Side-chain replacements in a nanobody against a cupin domain protein

The target is a cupin domain-containing protein from a Gemmatimonadota bacterium: MAHCRSTRGANTLLALFLVAACTEAPPADAPAEDGATQLDAEVAVEPAAEANVFHPGDALPWGEPNNGMRYLALYGQSSAGGAPFVFRLEVQPGFELAPHTHPITEHMTVLSGNFFVGIGETFDRQAATAYGPGSYLAIAAGVPAYMWVEEETVVQVHGVGPLTTDFITPPEG

The starting binder is a nanobody, numbered sequentially along its chain: QVQLVESGGGLVQAGGSLRLSCAASGFTHEVRDMYWYRQAPGKEREWVAAINLLFPRTEYADSVKGRFTISRDNAKNTVYLQMNSLKPEDTAVYYCYVDERDDYWGQGTQVTVSA

Every structure here is a computed model, and every binding outcome is a prediction drawn from those models, not a measurement.

1. Problem: Sort the combination D33L, R101E and Y104T into one of three bins: stronger binder, weaker binder or no change. Solution: Weaker, by prediction. In the starting design, our first baseline, binder Arg101 in CDR3 rests against target Pro170 and Pro171, and its backbone hydrogen-bonds to target Asp166. Binder Asp33 only grazes target Thr165, and binder Tyr104 has no consistent contact. The variant cannot be placed reliably. A glutamate near target Asp166 may be repelled, but no single replacement can be blamed. The baseline stays.

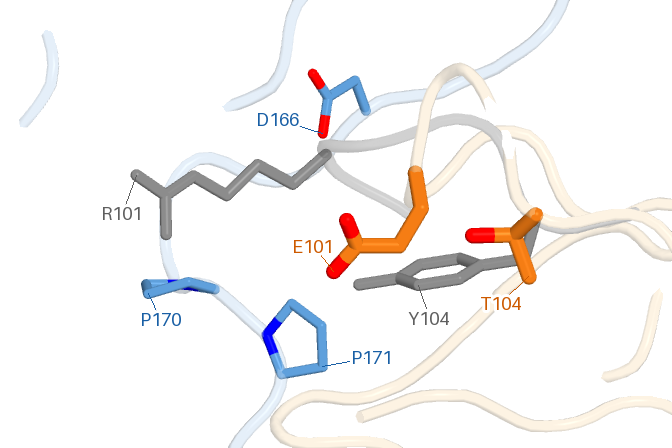
R101E and Y104T overlaid on the earlier pose near target Asp166, Pro170 and Pro171, with old side chains gray, new ones orange and target residues blue. Here and below, any dashes link polar atoms that lie close in one sampled model; the text goes by what most predictions agree on, which may be fewer bonds.

2. Problem: Would the A50E variant bind the target less well than the baseline? Solution: Yes, it is predicted to bind less well. Binder Ala50 in CDR2 just brushes target Ser79, and with glutamate there the model finds no dependable binding arrangement. A larger, charged side chain probably fits this spot poorly, so alanine stays.

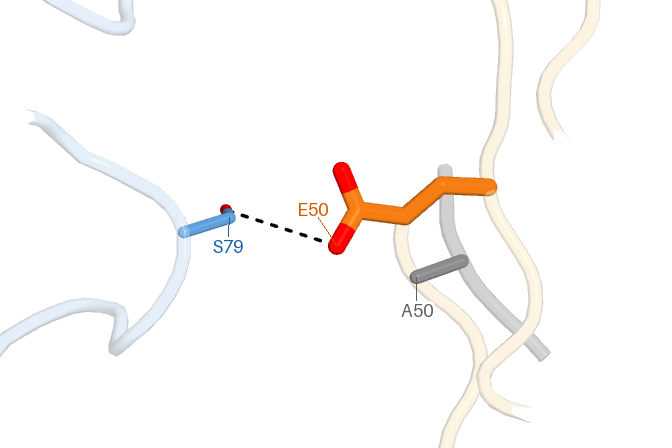
A50E beside target Ser79.

3. Problem: If the binder carried D99T, would its binding get stronger? Solution: Yes, predicted binding strengthens. Binder Asp99 in CDR3 touches and hydrogen-bonds to target Thr164. In a shifted pose, Thr99 lies against target Thr165 and hydrogen-bonds to its backbone. Threonine can bond without the cost of burying a charge, which may suit a stretch that includes target Asp166. D99T joins the baseline.

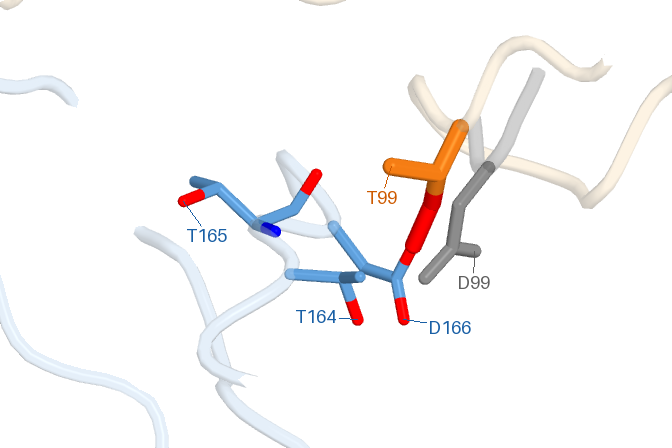
D99T with target Thr164, Thr165 and Asp166.

4. Problem: If we introduce E30H, E59V and T99E, does binding go down? Solution: Yes, predicted binding drops sharply, and no reliable pose emerges. Binder Glu59 in CDR2 leans on target Gln77 and hydrogen-bonds to the backbones and side chains of target Ser78 and Ser79, bonds that valine's side chain cannot make. T99E puts an acid where threonine bonds to target Thr165, while binder Glu30 has no regular partner. E59V and T99E are both plausible causes, and all three replacements are dropped.

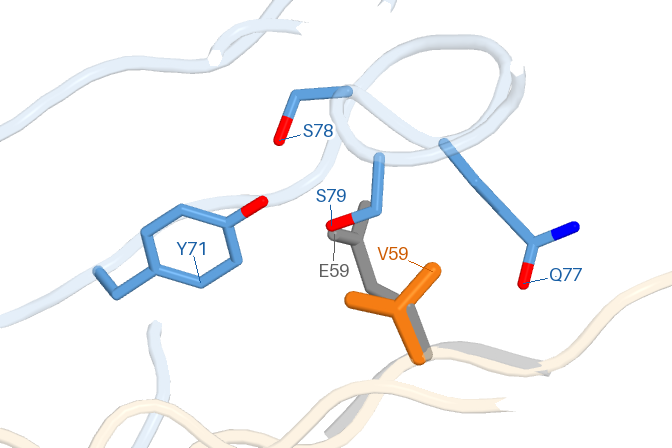
E59V overlaid on the earlier pose, with target Tyr71, Gln77, Ser78 and Ser79.

5. Problem: True or false: D103N makes the nanobody a weaker binder. Solution: False; its predicted binding barely shifts. Binder Asp103 in CDR3 sits near the like charge of target Asp166. Asparagine removes that charge but finds no lasting contact as the pose adjusts. Any repulsion here seems to cost little, and the baseline is unchanged.

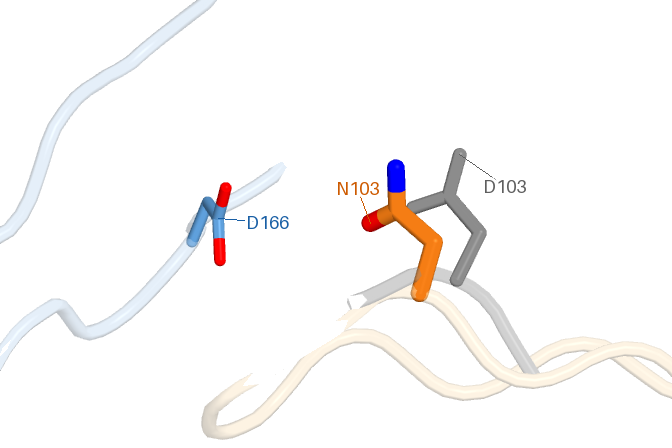
D103N near target Asp166.

6. Problem: Assess whether the variant with R32D, L53H and T99I is likely to gain or lose affinity. Solution: Likely neither; computed affinity holds. The pose moves, and binder Asp32 in CDR1 meets target Phe167, whereas Arg32 has no stable contact in this baseline. Binder His53 loses leucine's faint touch on target Asn66. Binder Ile99 gives up the hydrogen bond and merely skims target Thr164 through Asp166, while binder Arg101 leaves target Pro170. Gains and losses may cancel, and nothing is kept.

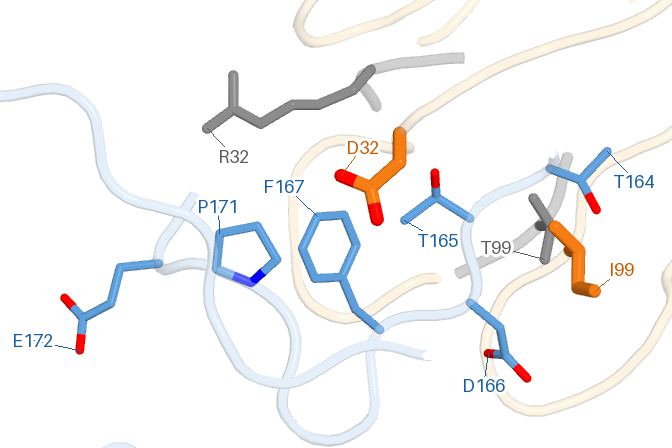
T99I and R32D with target Thr164 through Phe167, Pro171 and Glu172.

7. Problem: Sort R57V plus D102G: stronger binder, weaker binder or no change? Solution: A stronger binder is predicted. In CDR2, binder Val57 keeps arginine's contact with target Tyr71, though not its hydrogen bond to target Ser78. In CDR3, binder Asp102 has no settled contact, but in the shifted pose the Gly102 backbone hydrogen-bonds to target Asp166. Valine may suit the aromatic ring, and flexible, uncharged glycine may let the loop approach an acid. Their contributions cannot be separated, and both enter the baseline.

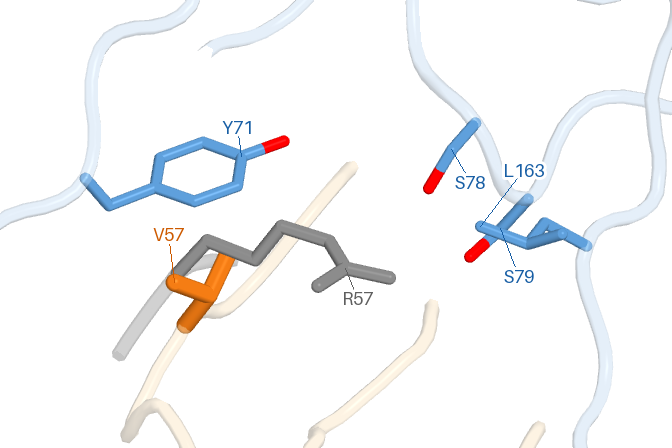
R57V with target Tyr71, Ser78, Ser79 and Leu163.

8. Problem: Would a variant with N52L, L54F and T58V bind less well than the baseline? Solution: No, it is expected to bind better. All three lie in CDR2. Binder Leu54 contacts target Met69 and Leu97, whereas Phe54 contacts target Phe95 and Leu97. Binder Leu52 gains a light touch on target Ser78 and Ser79, and neither residue at binder position 58 engages the target steadily. As the pose shifts, binder Tyr35 settles against target Ser79 and binder Glu59 against target Ser78. An aromatic ring plausibly suits the hydrophobic patch, but credit belongs to the set, which is carried forward.

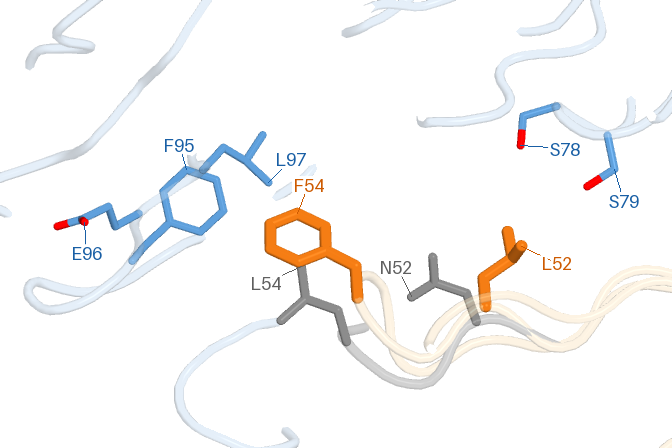
L54F and N52L, with the old binder overlaid on the new pose, near target Ser78, Ser79, Phe95, Glu96 and Leu97.

9. Problem: If the binder carried E100W, would it bind more strongly? Solution: No, modelled binding stays about the same. Binder Glu100 in CDR3 grazes target Asp166 and Pro170, and tryptophan grazes only Asp166. The binder also moves, taking its Tyr35 off target Ser79. A large ring apparently adds little without a surface to lie on, so Glu100 remains.

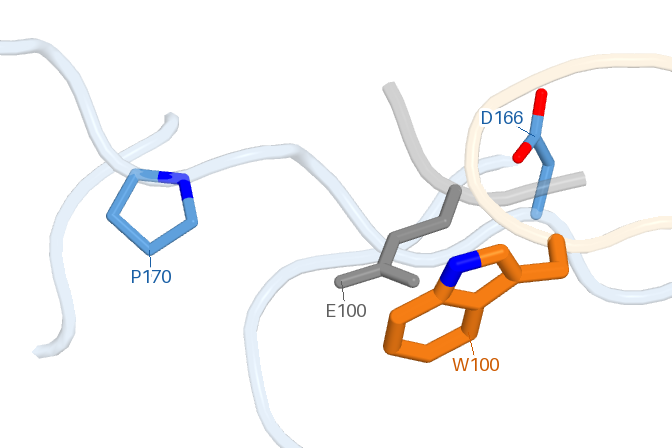
E100W near target Asp166 and Pro170.

10. Problem: If we introduce L52F and F55H, does binding go down? Solution: Yes, it drops in the prediction. Binder Phe55 sits against target Tyr71 and Leu89, but His55 retains only Tyr71. Binder Phe52 touches target Ser78 and Ser79 as lightly as leucine does, and the shifted pose separates binder Phe54 from target Phe95. The smaller, more polar histidine probably matches this hydrophobic surface less well, although L52F may contribute. Neither is kept.

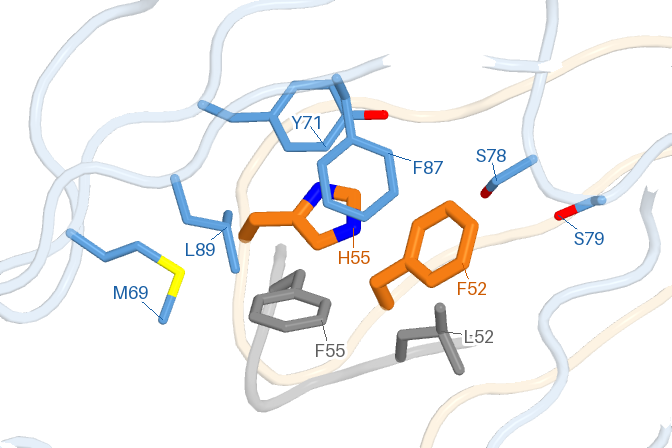
F55H and L52F with target Met69, Tyr71, Ser78, Ser79, Phe87 and Leu89.

11. Problem: True or false: T99Y makes the nanobody a weaker binder. Solution: True, it is predicted to become far weaker. In the current baseline, binder Thr99 only brushes target Thr165 and Asp166, while Tyr99 presses against target Thr164 and Asp166 in a shifted pose. These contacts do not explain the loss, and they show that more contact need not mean a better design. Threonine stays.

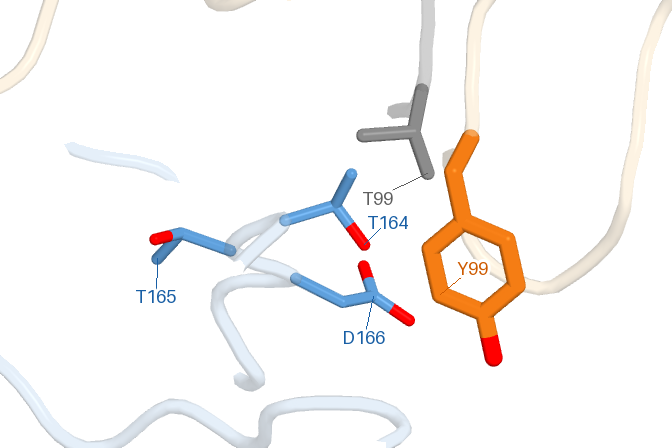
T99Y with target Thr164, Thr165 and Asp166.

12. Problem: Assess whether the R101G variant is likely to gain or lose affinity. Solution: Likely neither; affinity is expected to hold. Binder Arg101 hydrogen-bonds to target Asp166 through its backbone, and glycine does the same, while a change in pose brings binder Thr99 against Asp166. This suggests that the main chain matters more here than the arginine side chain. The baseline stands.

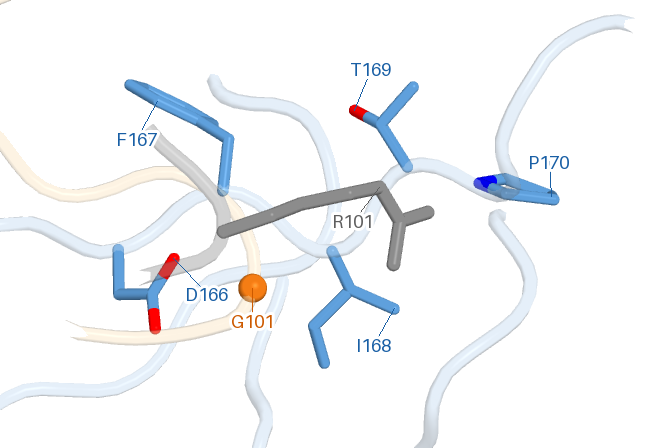
R101G along target Asp166 through Pro170.

13. Problem: Sort the combination H29V, F54L and T99W: stronger binder, weaker binder or no change? Solution: Essentially no change is predicted. Binder Val29 in CDR1 loses histidine's contact with target Pro170. Binder Leu54 keeps target Leu97 but trades Phe95 for Thr165. Binder Trp99 exchanges threonine's light touches for packing against target Pro103, Thr164 and Asp166. The nanobody docks differently, which may be how it accommodates tryptophan, so bulk alone cannot explain step 11. None of these is adopted.

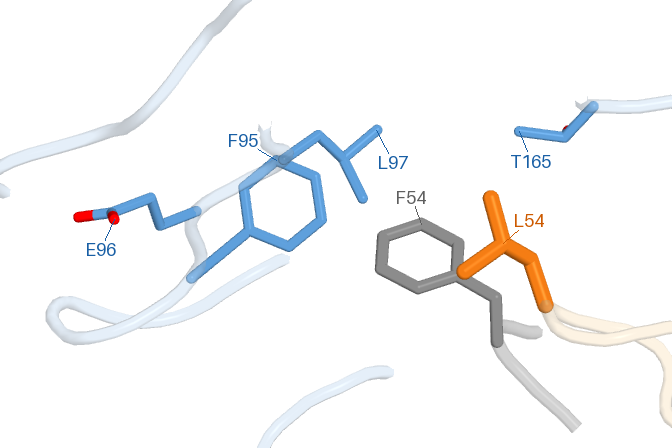
F54L with target Phe95, Glu96, Leu97 and Thr165.

14. Problem: Would the A50D variant bind less well than the baseline? Solution: Yes, far less well by prediction. Where binder Ala50 hardly reaches target Ser79, aspartate hydrogen-bonds to it, and binder Asp62 gains a bond to target Gln77. In this shifted pose, however, binder Glu59 loses its bond to the Ser79 backbone. Together with step 2, this suggests that an acid at position 50 is costly to bury or disturbs Glu59. Alanine is retained.

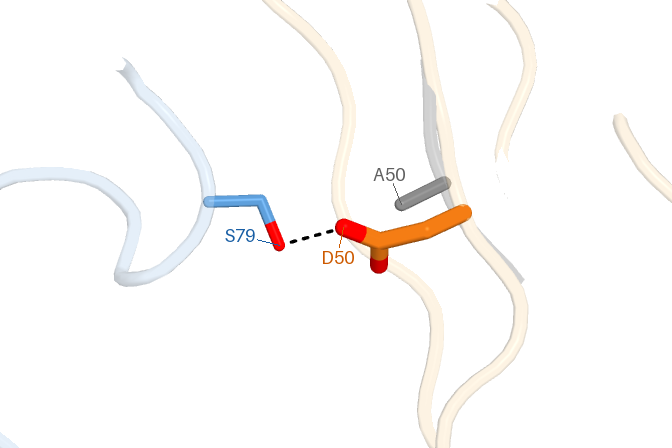
A50D beside target Ser79.

15. Problem: If the binder carried H29V, R32H and V57I, would binding get stronger? Solution: No, computed binding stays about level. Binder Val29 again lets go of target Pro170. Binder His32 only skims that proline, whereas Arg32 now lies against target Phe167 and Pro171. Binder Ile57 meets target Tyr71 as valine does. As the pose adjusts, binder Val31 reaches target Pro171, binder Leu53 meets target Phe167, and binder Asp33 hydrogen-bonds to target Thr165, perhaps offsetting the losses. The baseline is unchanged.

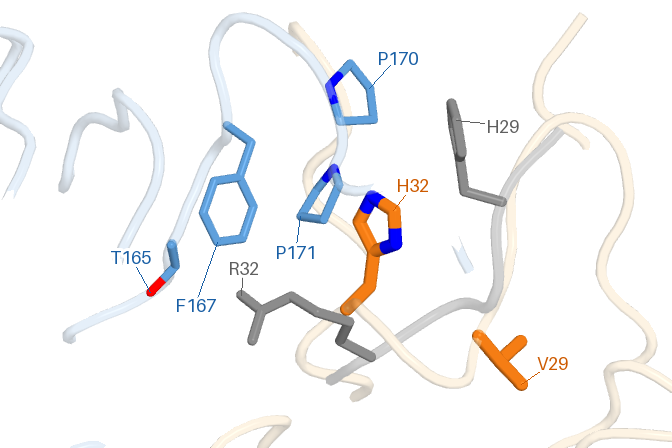
R32H and H29V with target Thr165, Phe167, Pro170 and Pro171.

16. Problem: If we introduce P56G, does binding go down? Solution: No, predicted binding goes up. Binder Pro56 rests on target Asn66, which glycine scarcely reaches, but the pose shifts and binder Phe54 gains contact with target Met69. Removing proline's rigid ring may let CDR2 seat its aromatic residues better. P56G is kept.

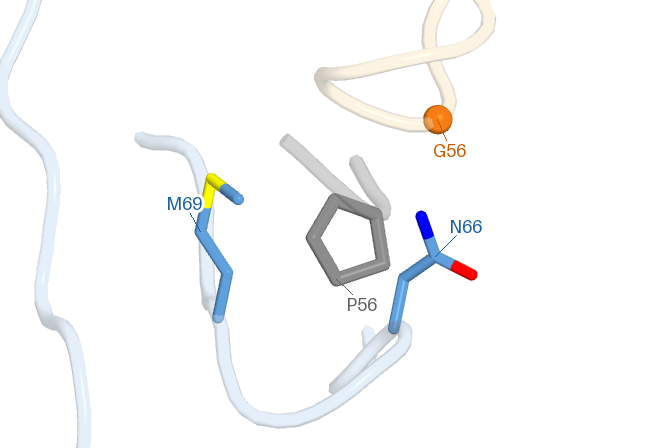
P56G near target Asn66 and Met69.

The best design carries N52L, L54F, P56G, R57V, T58V, D99T and D102G, has a confidently modelled interface, and is predicted to bind far better than the start: QVQLVESGGGLVQAGGSLRLSCAASGFTHEVRDMYWYRQAPGKEREWVAAILLFFGVVEYADSVKGRFTISRDNAKNTVYLQMNSLKPEDTAVYYCYVTERGDYWGQGTQVTVSA

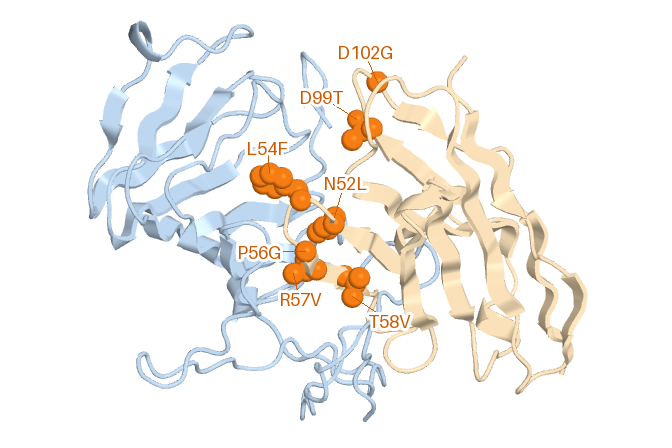
The whole final complex, with the target pale blue, the binder pale orange and side chains that differ from the start as orange spheres.

Against this target, the predictions favor a hydrophobic CDR2 with a flexible glycine at position 56. Binder Phe54 covers target Met69, Phe95 and Leu97, binder Phe55 covers target Met69, Tyr71, Phe87 and Leu89, and binder Val57 adjoins Tyr71, although these three positions are only ever changed alongside others. At the target loop from Gln77 to Ala80, the models favor binder Glu59 as a hydrogen-bond partner for the serines, supported by packing from binder Tyr35 and Trp47 and a backbone bond from binder Tyr60.

Along target Thr164 to Pro171, the predictions favor a small, neutral threonine at binder position 99 and backbone hydrogen bonds from binder positions 101 and 102 to target Asp166. Binder His29, Arg32, Glu100 and Arg101 also touch this stretch, but their side chains appear more replaceable. The predictions argue against acids at position 50, aspartate or tyrosine at 99 and, less certainly, the loss of Glu59 or a more polar ring at 55.